Client: The target is a DUF397 domain-containing protein from Pseudonocardiaceae: MRDPGLMPPGTWWAYYADHHGRRCVLTISIEHPDLLLTTAGGTVLRFTCPEAGMLLENLDAAVAHLTTGGRP

The starting nanobody, numbered sequentially along its chain, is: EVQLVESGGGLVQPGGSLRLSCAASGYISSDYIMGWYRQAPGKGREFVAAIIQGVLTKYADSVKGRFTISRDNSKNTVYLQMNSLRAEDTAVYYCAAIYMLDPDLSYWGQGTQVTVSS

Co-folded model of the target and the binder:
């Protein structure tokens, strides 16, 4: 059941596969002023706001290439 | 299936402390959110604290600095240390295990009453 009230505030997630192909959770959270990415293995990556912005822009571009075979 | 049993609730004076325990039966992996929620009479359930994927802790603003969530993996148990208790902390406290790979598989304890009163 997707119930936003059950998630801790300031927390989101996405799925990925590890090198064995197993489904894993990447947790996205805020520890002001930073953004945190936490892997299923417990590694915590900390980004400043500008670093998170760079990641977001590059992910957007990469996904666009995947969905269109390179945007015209 | 995961079963959760809370304990440690009771009556305490303002400013006092309590430690809640949540013993889990069954396997709890890093794919779970283990958390505490509370519900006061006539109000909705609210988030208190959680451990996400075994490492990340989060707290509601109303309890930051007063409550501490912790885990003892050897006992498959999650704790909530509640200090500097206030009347507004009075509620039934529920332990929850939310399976992040399929959140429809969330499990809840029966709840333990915490009453903060003079």
């Amino acid at each position: 059941m997707r119930d936003p009230g059950l998630m801790p505030p300031g927390t989101w997630w996405a799925y990925y596969a590890d090198h064995h192909g197993r489904r894993c959770v990447l947790t996205i959270s805020i520890e002001h002023p930073d953004l945190l990415l936490t892997t299923a293995g417990g590694t915590v990556l900390r980004f400043t706001c500008p670093e998170a912005g760079m990641l977001l822009e590059n992910l957007d571009a990469a996904v666009a290439h995947l969905t269109t075979g390179g945007r015209p | 299936e995961v079963q959760l049993v809370e304990s440690g609730g009771g009556l305490v004076q303002p400013g006092g402390s309590l430690r809640l325990s949540c013993a889990a039966s069954g396997y709890i992996s890093s794919d779970y959110i283990m958390g505490w929620y509370r519900q006061a009479p006539g109000k909705g359930r609210e988030f208190v604290a959680a451990i996400i994927q075994g490492v990340l802790t989060k707290y509601a603003d109303s309890v930051k600095g007063r409550f501490t969530i912790s885990r003892d993996n050897s006992k498959n148990t999650v704790y909530l240390q509640m200090n500097s208790l206030r009347a507004e902390d009075t509620a039934v406290y529920y332990c929850a295990a939310i399976y992040m790979l399929d959140p429809d598989l969330s499990y809840w304890g029966q709840g333990t009453q915490v009453t903060v009163s003079s």

Consultant: All structures and binding outcomes here are computed predictions, not measurements.

Client: The binder's Lys58, in CDR2, lies against target Pro8 and hydrogen-bonds to the backbone of target Ile30. Should we expect Lys58Tyr to improve binding?

Consultant: No, expect a large decline. The mutant has no reliable predicted pose. A rigid aromatic ring probably cannot reach that backbone the way lysine's flexible chain and amine do. The starting sequence remains the working design.

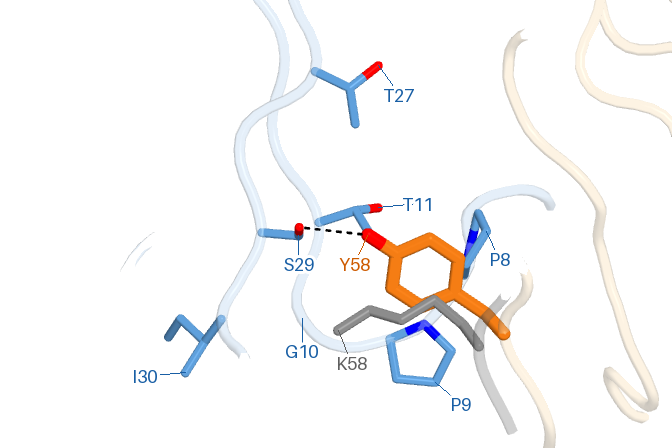
Lys58Tyr near target Pro8, Pro9 and Ile30, with the old side chain gray, the new one orange and target residues blue. Here and below, any dashes link polar atoms that lie close in one sampled model; the description keeps to bonds found in a majority of the models.

Client: In CDR3, Met100 touches target Trp13 and Val25, and its backbone hydrogen-bonds to target Tyr15. What would you anticipate from Met100Trp?

Consultant: A decline in predicted binding, with no trustworthy placement on the target. Tryptophan may be too broad for a space that suits a slender side chain. We keep methionine.

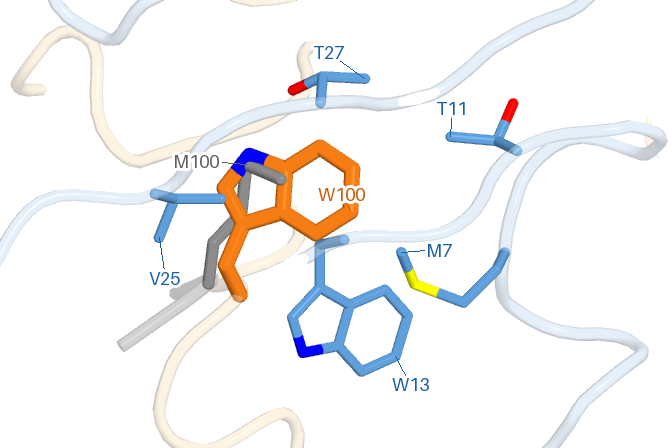
Met100Trp beside target Met7, Trp13, Val25 and Thr27.

Client: Ser30, in CDR1, hydrogen-bonds to the backbone of target Ala40. Would Ser30Arg lose grip on the target?

Consultant: No, its modelled grip stays about the same. Arginine only grazes target Ala40, Gly41 and Gly42, while binder Gln53 gains contact with target Val25. The serine's hydrogen bond seems dispensable, but the working design is unchanged.

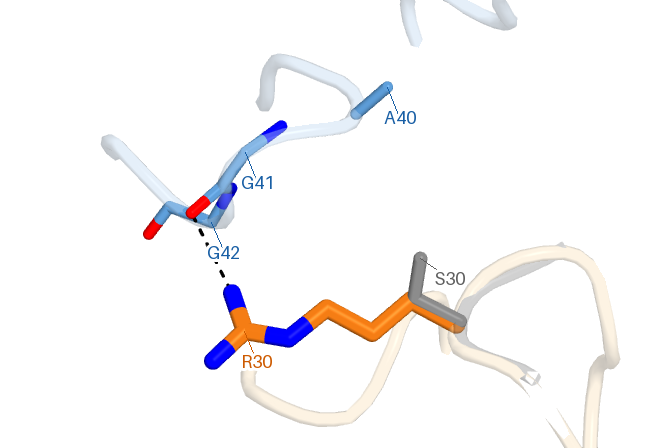
Ser30Arg next to target Ala40, Gly41 and Gly42.

Client: Ile33, also in CDR1, rests on target Met7 and Pro8. Could Ile33Val cost the binder some grip?

Consultant: No, the predicted grip is much as before. The shorter valine hardly reaches Pro8, and binder Lys58 picks up target Thr11. A slightly smaller hydrophobic residue appears tolerable, though it earns no place in the working design.

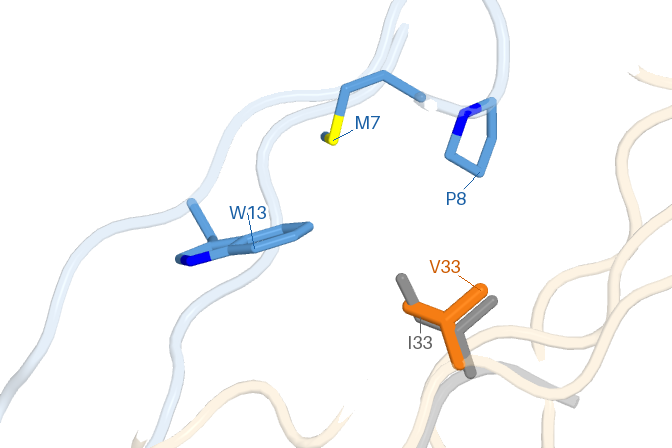
Ile33Val with target Met7, Pro8 and Trp13.

Client: Asp104, in CDR3, only brushes target Met1 and Arg2. Is Asp104Asn likely to gain or lose affinity?

Consultant: Likely neither; predicted affinity holds. Asparagine makes no lasting contact with the target, which suggests the negative charge contributes little despite the nearby arginine. Aspartate stays.

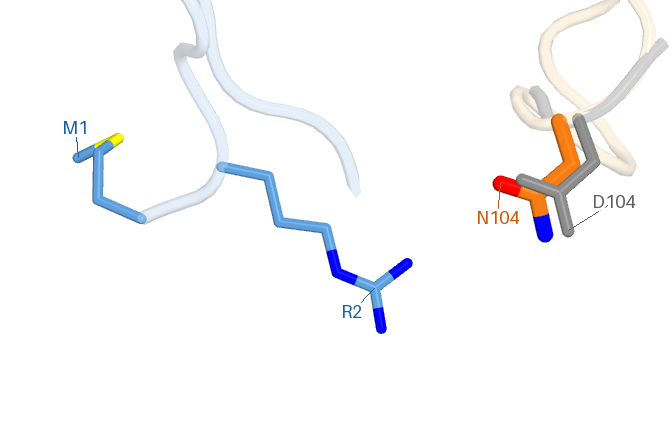
Asp104Asn near target Met1 and Arg2.

Client: If we replaced that lightly touching aspartate with something hydrophobic, Asp104Leu, should the binder improve?

Consultant: No, expect no meaningful change. Leucine finds no stable partner either, and binder Pro103 loses its contact with target Trp13. Position 104 seems too peripheral for its chemistry to matter much, and we leave it alone.

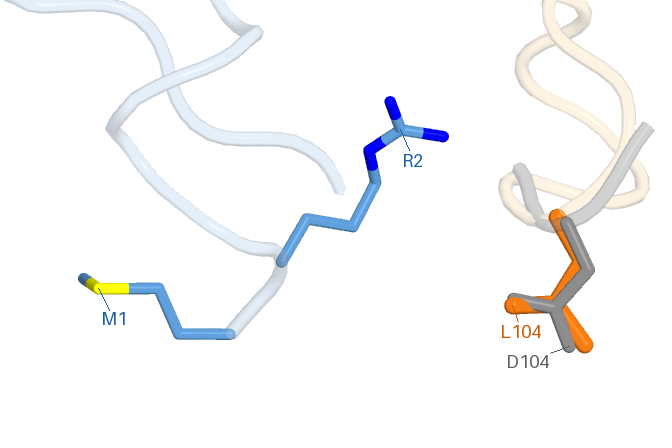
Asp104Leu near target Met1 and Arg2.

Client: Ile52, in CDR2, sits against target Pro8 and Thr27. What outcome would you anticipate for Ile52Gly?

Consultant: A steep decline in predicted binding, and no dependable pose. Glycine removes the whole side chain, probably leaving a gap against the target and making the loop floppier. Isoleucine is retained.

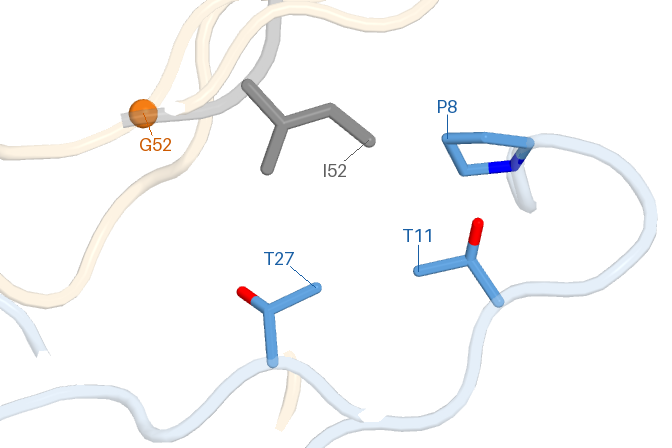
Ile52Gly facing target Pro8, Thr11 and Thr27.

Client: Its neighbor Gln53 hydrogen-bonds to target Thr27 and the backbone of target Val25. Would Gln53Met loosen the grip?

Consultant: No, the computed grip is about equal. Methionine lies against target Val25 and Thr38. Binder Leu56 gains target Leu36, Met100 gains target Met7, and Lys58 bonds to the target's Pro9 backbone. Meanwhile, binder Ser30 loses its bond to Ala40 and Ile52 leaves Pro8. New packing seems to offset the lost hydrogen bonds, and we stay with glutamine.

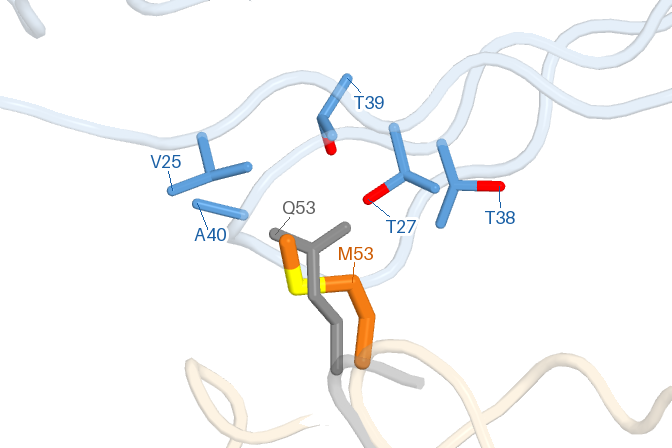
Gln53Met among target Val25, Thr27, Thr38 and Ala40.

Client: Leu56, in CDR2, skims target Thr27, Ser29, Leu36 and Thr38. Could Leu56Asp cost some grip?

Consultant: Yes, the predicted grip loosens, and the pose becomes uncertain. Even a light contact can matter: a carboxylate beside this uncharged, partly hydrophobic patch would probably shed water without finding a countercharge. Leucine stays.

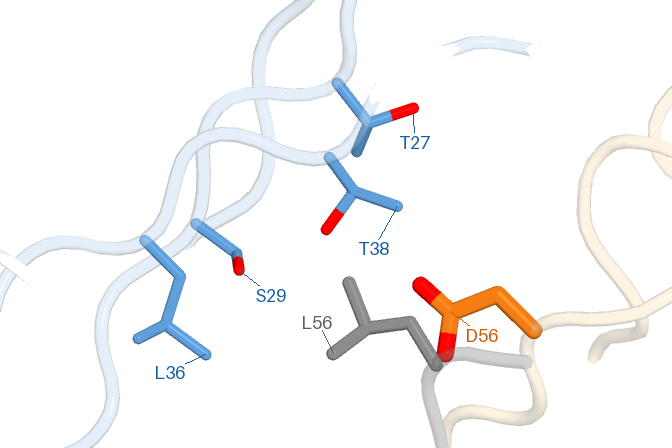
Leu56Asp over target Thr27, Ser29, Leu36 and Thr38.

Client: Back to Gln53 and its hydrogen bonds to target Val25 and Thr27. Is Gln53Lys likely to gain or lose affinity?

Consultant: It is predicted to lose affinity, with no convincing pose, so we set it aside. Since methionine is tolerated, losing the amide is unlikely to be the whole explanation. The positive charge is the likelier problem.

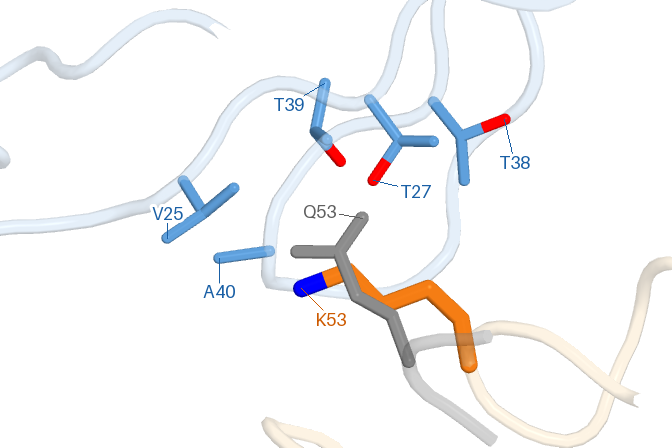
Gln53Lys among target Val25, Thr27, Thr38 and Ala40.

Client: Leu101, in CDR3, contacts target Tyr15, Arg23 and Val25. Should we expect Leu101Pro to improve the binder?

Consultant: Yes, an improvement is expected, and this mutant becomes the working design. Proline nestles against target Trp13, Tyr15 and Val25. Binder Asp31 now packs against Val25, Gln53 against target Thr38, and Ser30 against Ala40 instead of hydrogen-bonding to it. Binder Ile52 leaves Pro8, and Met100 loses its backbone bond to Tyr15. Proline rings pair well with aromatic side chains, and this one may also stiffen the loop in a useful shape.

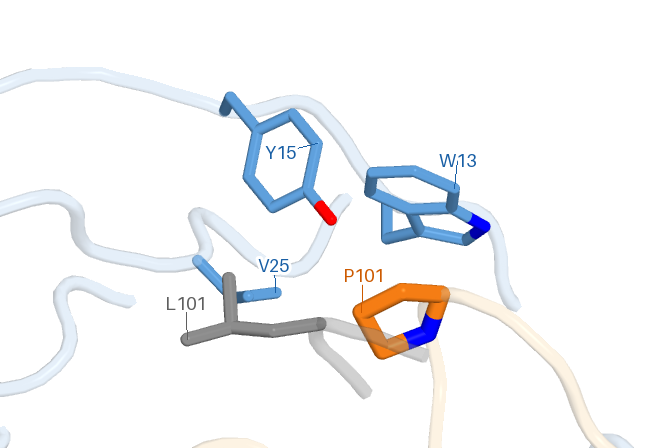
Leu101Pro with target Trp13, Tyr15 and Val25, the old binder superimposed on the new pose.

Client: Val55, in CDR2, leans on target Gly42. What would you anticipate from Val55Thr?

Consultant: Essentially no change in predicted binding. Threonine keeps the contact and adds a hydrogen bond to the Gly42 backbone, which may only repay the cost of taking its hydroxyl out of water. We keep valine.

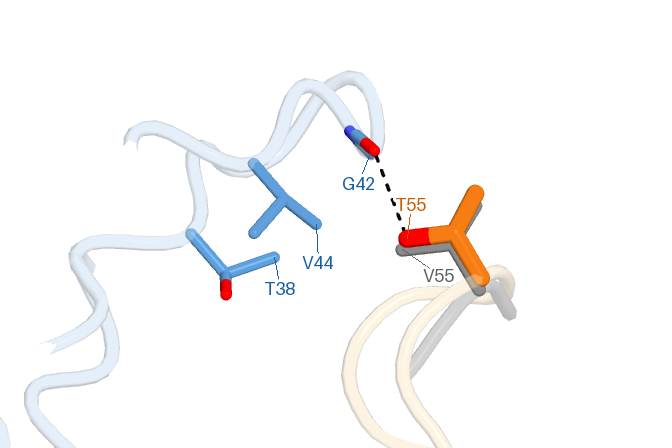
Val55Thr beside target Thr38, Gly42 and Val44.

Client: In the working design, Asp31 forms a salt bridge with target Arg23 and touches target Val25. Ile52 meets target Thr27, Leu56 meets target Leu36, and Tyr99 just grazes Arg23. Would Asp31Thr/Ile52His/Leu56Asn/Tyr99Glu lose grip?

Consultant: Yes, its modelled grip loosens greatly, and no credible pose emerges. The set removes a salt bridge and makes two hydrophobic contacts polar. Any of that could hurt, but no single substitution can be blamed. None is carried forward.

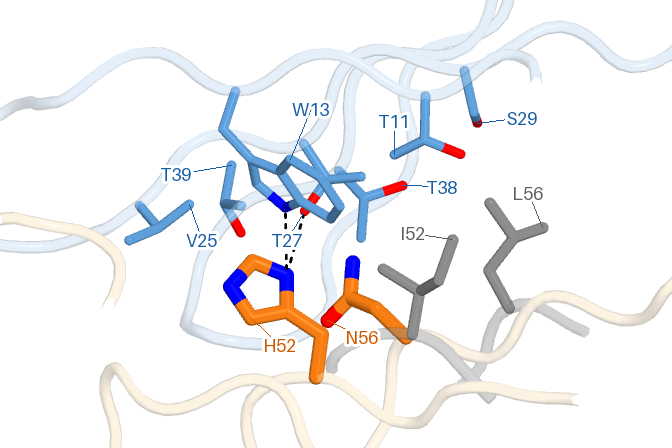
Ile52His and Leu56Asn near target Thr27, Ser29 and Thr38.

Client: Met100 now lies among target Met7, Trp13, Val25 and Thr27, with a backbone hydrogen bond to Trp13. Could Met100Gln cost some grip?

Consultant: No, the predicted grip tightens, and the working design takes glutamine. It keeps all those contacts and adds a hydrogen bond to Thr27. Binder Ile52 gains target Thr38, while Gln53 gives up its bonds to Val25 and Thr27. Unlike tryptophan, glutamine is about as slim as methionine, so it probably fits the same space while offering the threonine a polar partner.

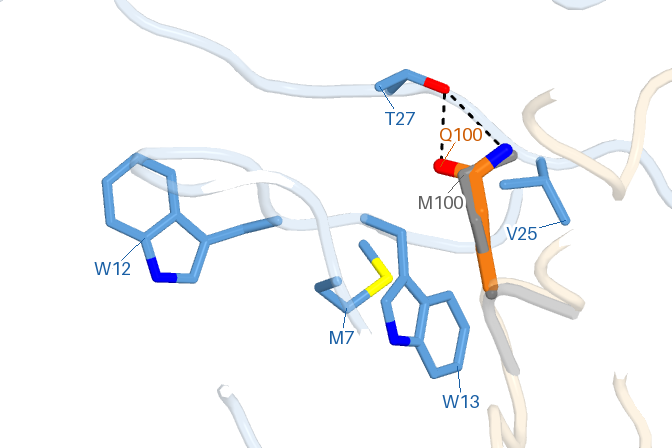
Met100Gln among target Met7, Trp13, Val25 and Thr27.

Client: Pro103, in CDR3, now rests on target Leu6 and Met7. Is Pro103Trp likely to gain or lose affinity?

Consultant: It is predicted to lose a great deal. Tryptophan still touches both residues, but binder Gln100 loses its backbone bond to Trp13 and its packing with Val25 and Thr27. Binder Ser30 bonds to the target's Ala40 backbone, and Asp31 touches target Cys24 and bonds to the Val25 backbone, evidently without compensating. Swapping proline for a bulky ring probably displaces CDR3, so proline stays.

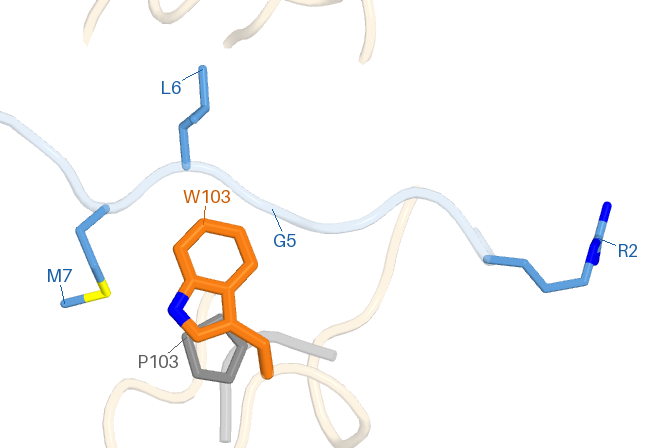
Pro103Trp near target Arg2, Leu6 and Met7.

Client: Ile33 still lies against target Pro8. If we introduced Ile33Arg, should we expect an improvement?

Consultant: No, expect a sharp decline, with no well-defined pose. Valine is accepted here, but a long, charged side chain probably cannot be accommodated against this largely nonpolar surface. The working design stands.

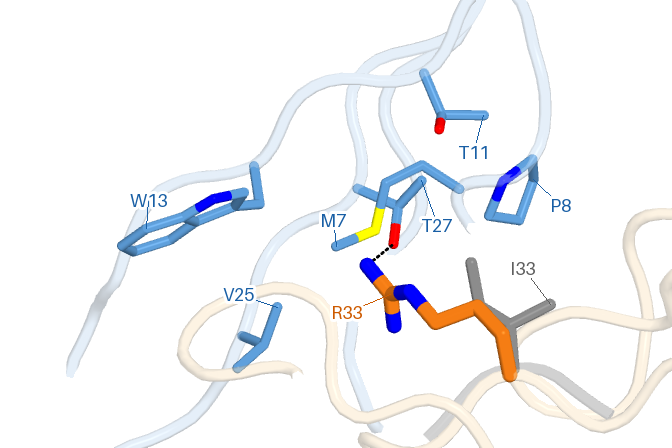
Ile33Arg near target Met7, Pro8 and Trp13.

Client: Ser30 touches target Ala40, Val55 touches target Gly42, Leu56 touches target Leu36, and Asp104 brushes target Leu6. What would you anticipate from Ser30Thr/Val55Ile/Leu56Val/Asp104Thr?

Consultant: An improvement in predicted binding, so all four join the working design. Thr30, Ile55 and Thr104 keep their predecessors' contacts, while Val56 reaches target Val44 as well as Leu36. A snugger hydrophobic fit for CDR2 is plausible, but the contacts change little, and no one substitution can take the credit.

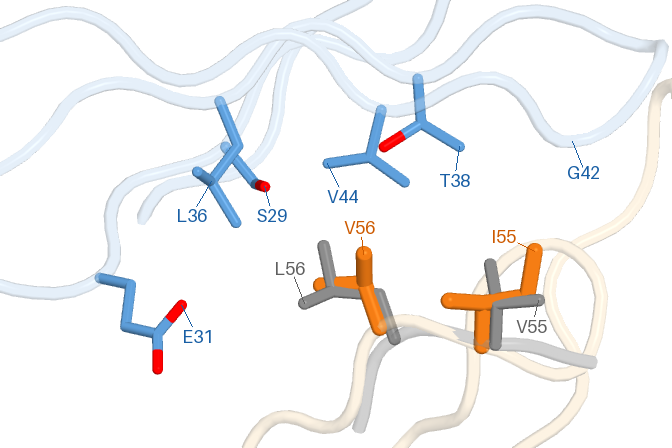
Leu56Val and Val55Ile beside target Leu36, Thr38, Gly42 and Val44.

Client: Which design is best overall?

Consultant: That last mutant, Ser30Thr/Val55Ile/Leu56Val/Met100Gln/Leu101Pro/Asp104Thr relative to the start. It is predicted to bind far better than the original, with a confidently modelled interface. Its sequence is: EVQLVESGGGLVQPGGSLRLSCAASGYISTDYIMGWYRQAPGKGREFVAAIIQGIVTKYADSVKGRFTISRDNSKNTVYLQMNSLRAEDTAVYYCAAIYQPDPTLSYWGQGTQVTVSS

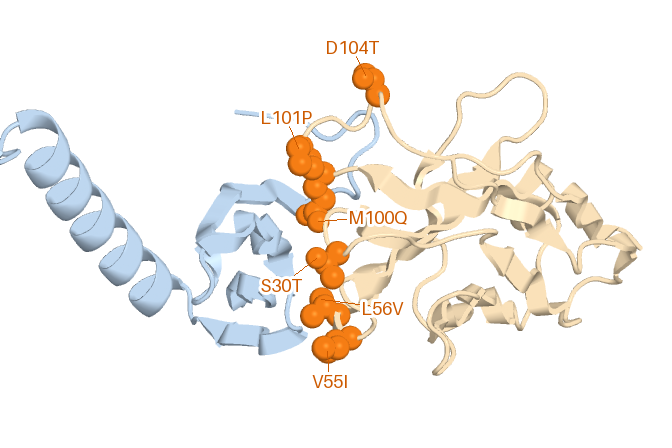
The final complex, with the target pale blue, the binder pale orange and side chains that differ from the start as orange spheres.

Client: So what does this target want from a binder?

Consultant: The predictions favor close, mostly uncharged packing on two adjoining surfaces: the target's strands and its loop from Leu6 to Pro9.

On the strands, CDR3 does best with a slim, polar Gln100 bonding to target Thr27, and a compact Pro101 against target Trp13, Tyr15 and Val25. In CDR2, they favor a hydrophobic side chain at 52, a neutral one such as glutamine or methionine at 53, and a nonpolar one at 56, facing target Leu36 and Val44. Binder Asp31 supplies a salt bridge to target Arg23, though its worth is not tested alone.

At the loop, the predictions favor isoleucine or valine at 33, proline at 103, and Lys58 for its bonds to the target backbone at Pro9 and Ile30. Binder Phe47, Ala50, Ile98 and Trp108 also pack against this loop, and Tyr37 bonds to its backbone, but those positions are never varied.

Binder positions 30, 55 and 104 look permissive. The changes to avoid are bulky aromatics at 58, 100 or 103, glycine at 52, positive charge at 33 or 53, and negative charge at 56.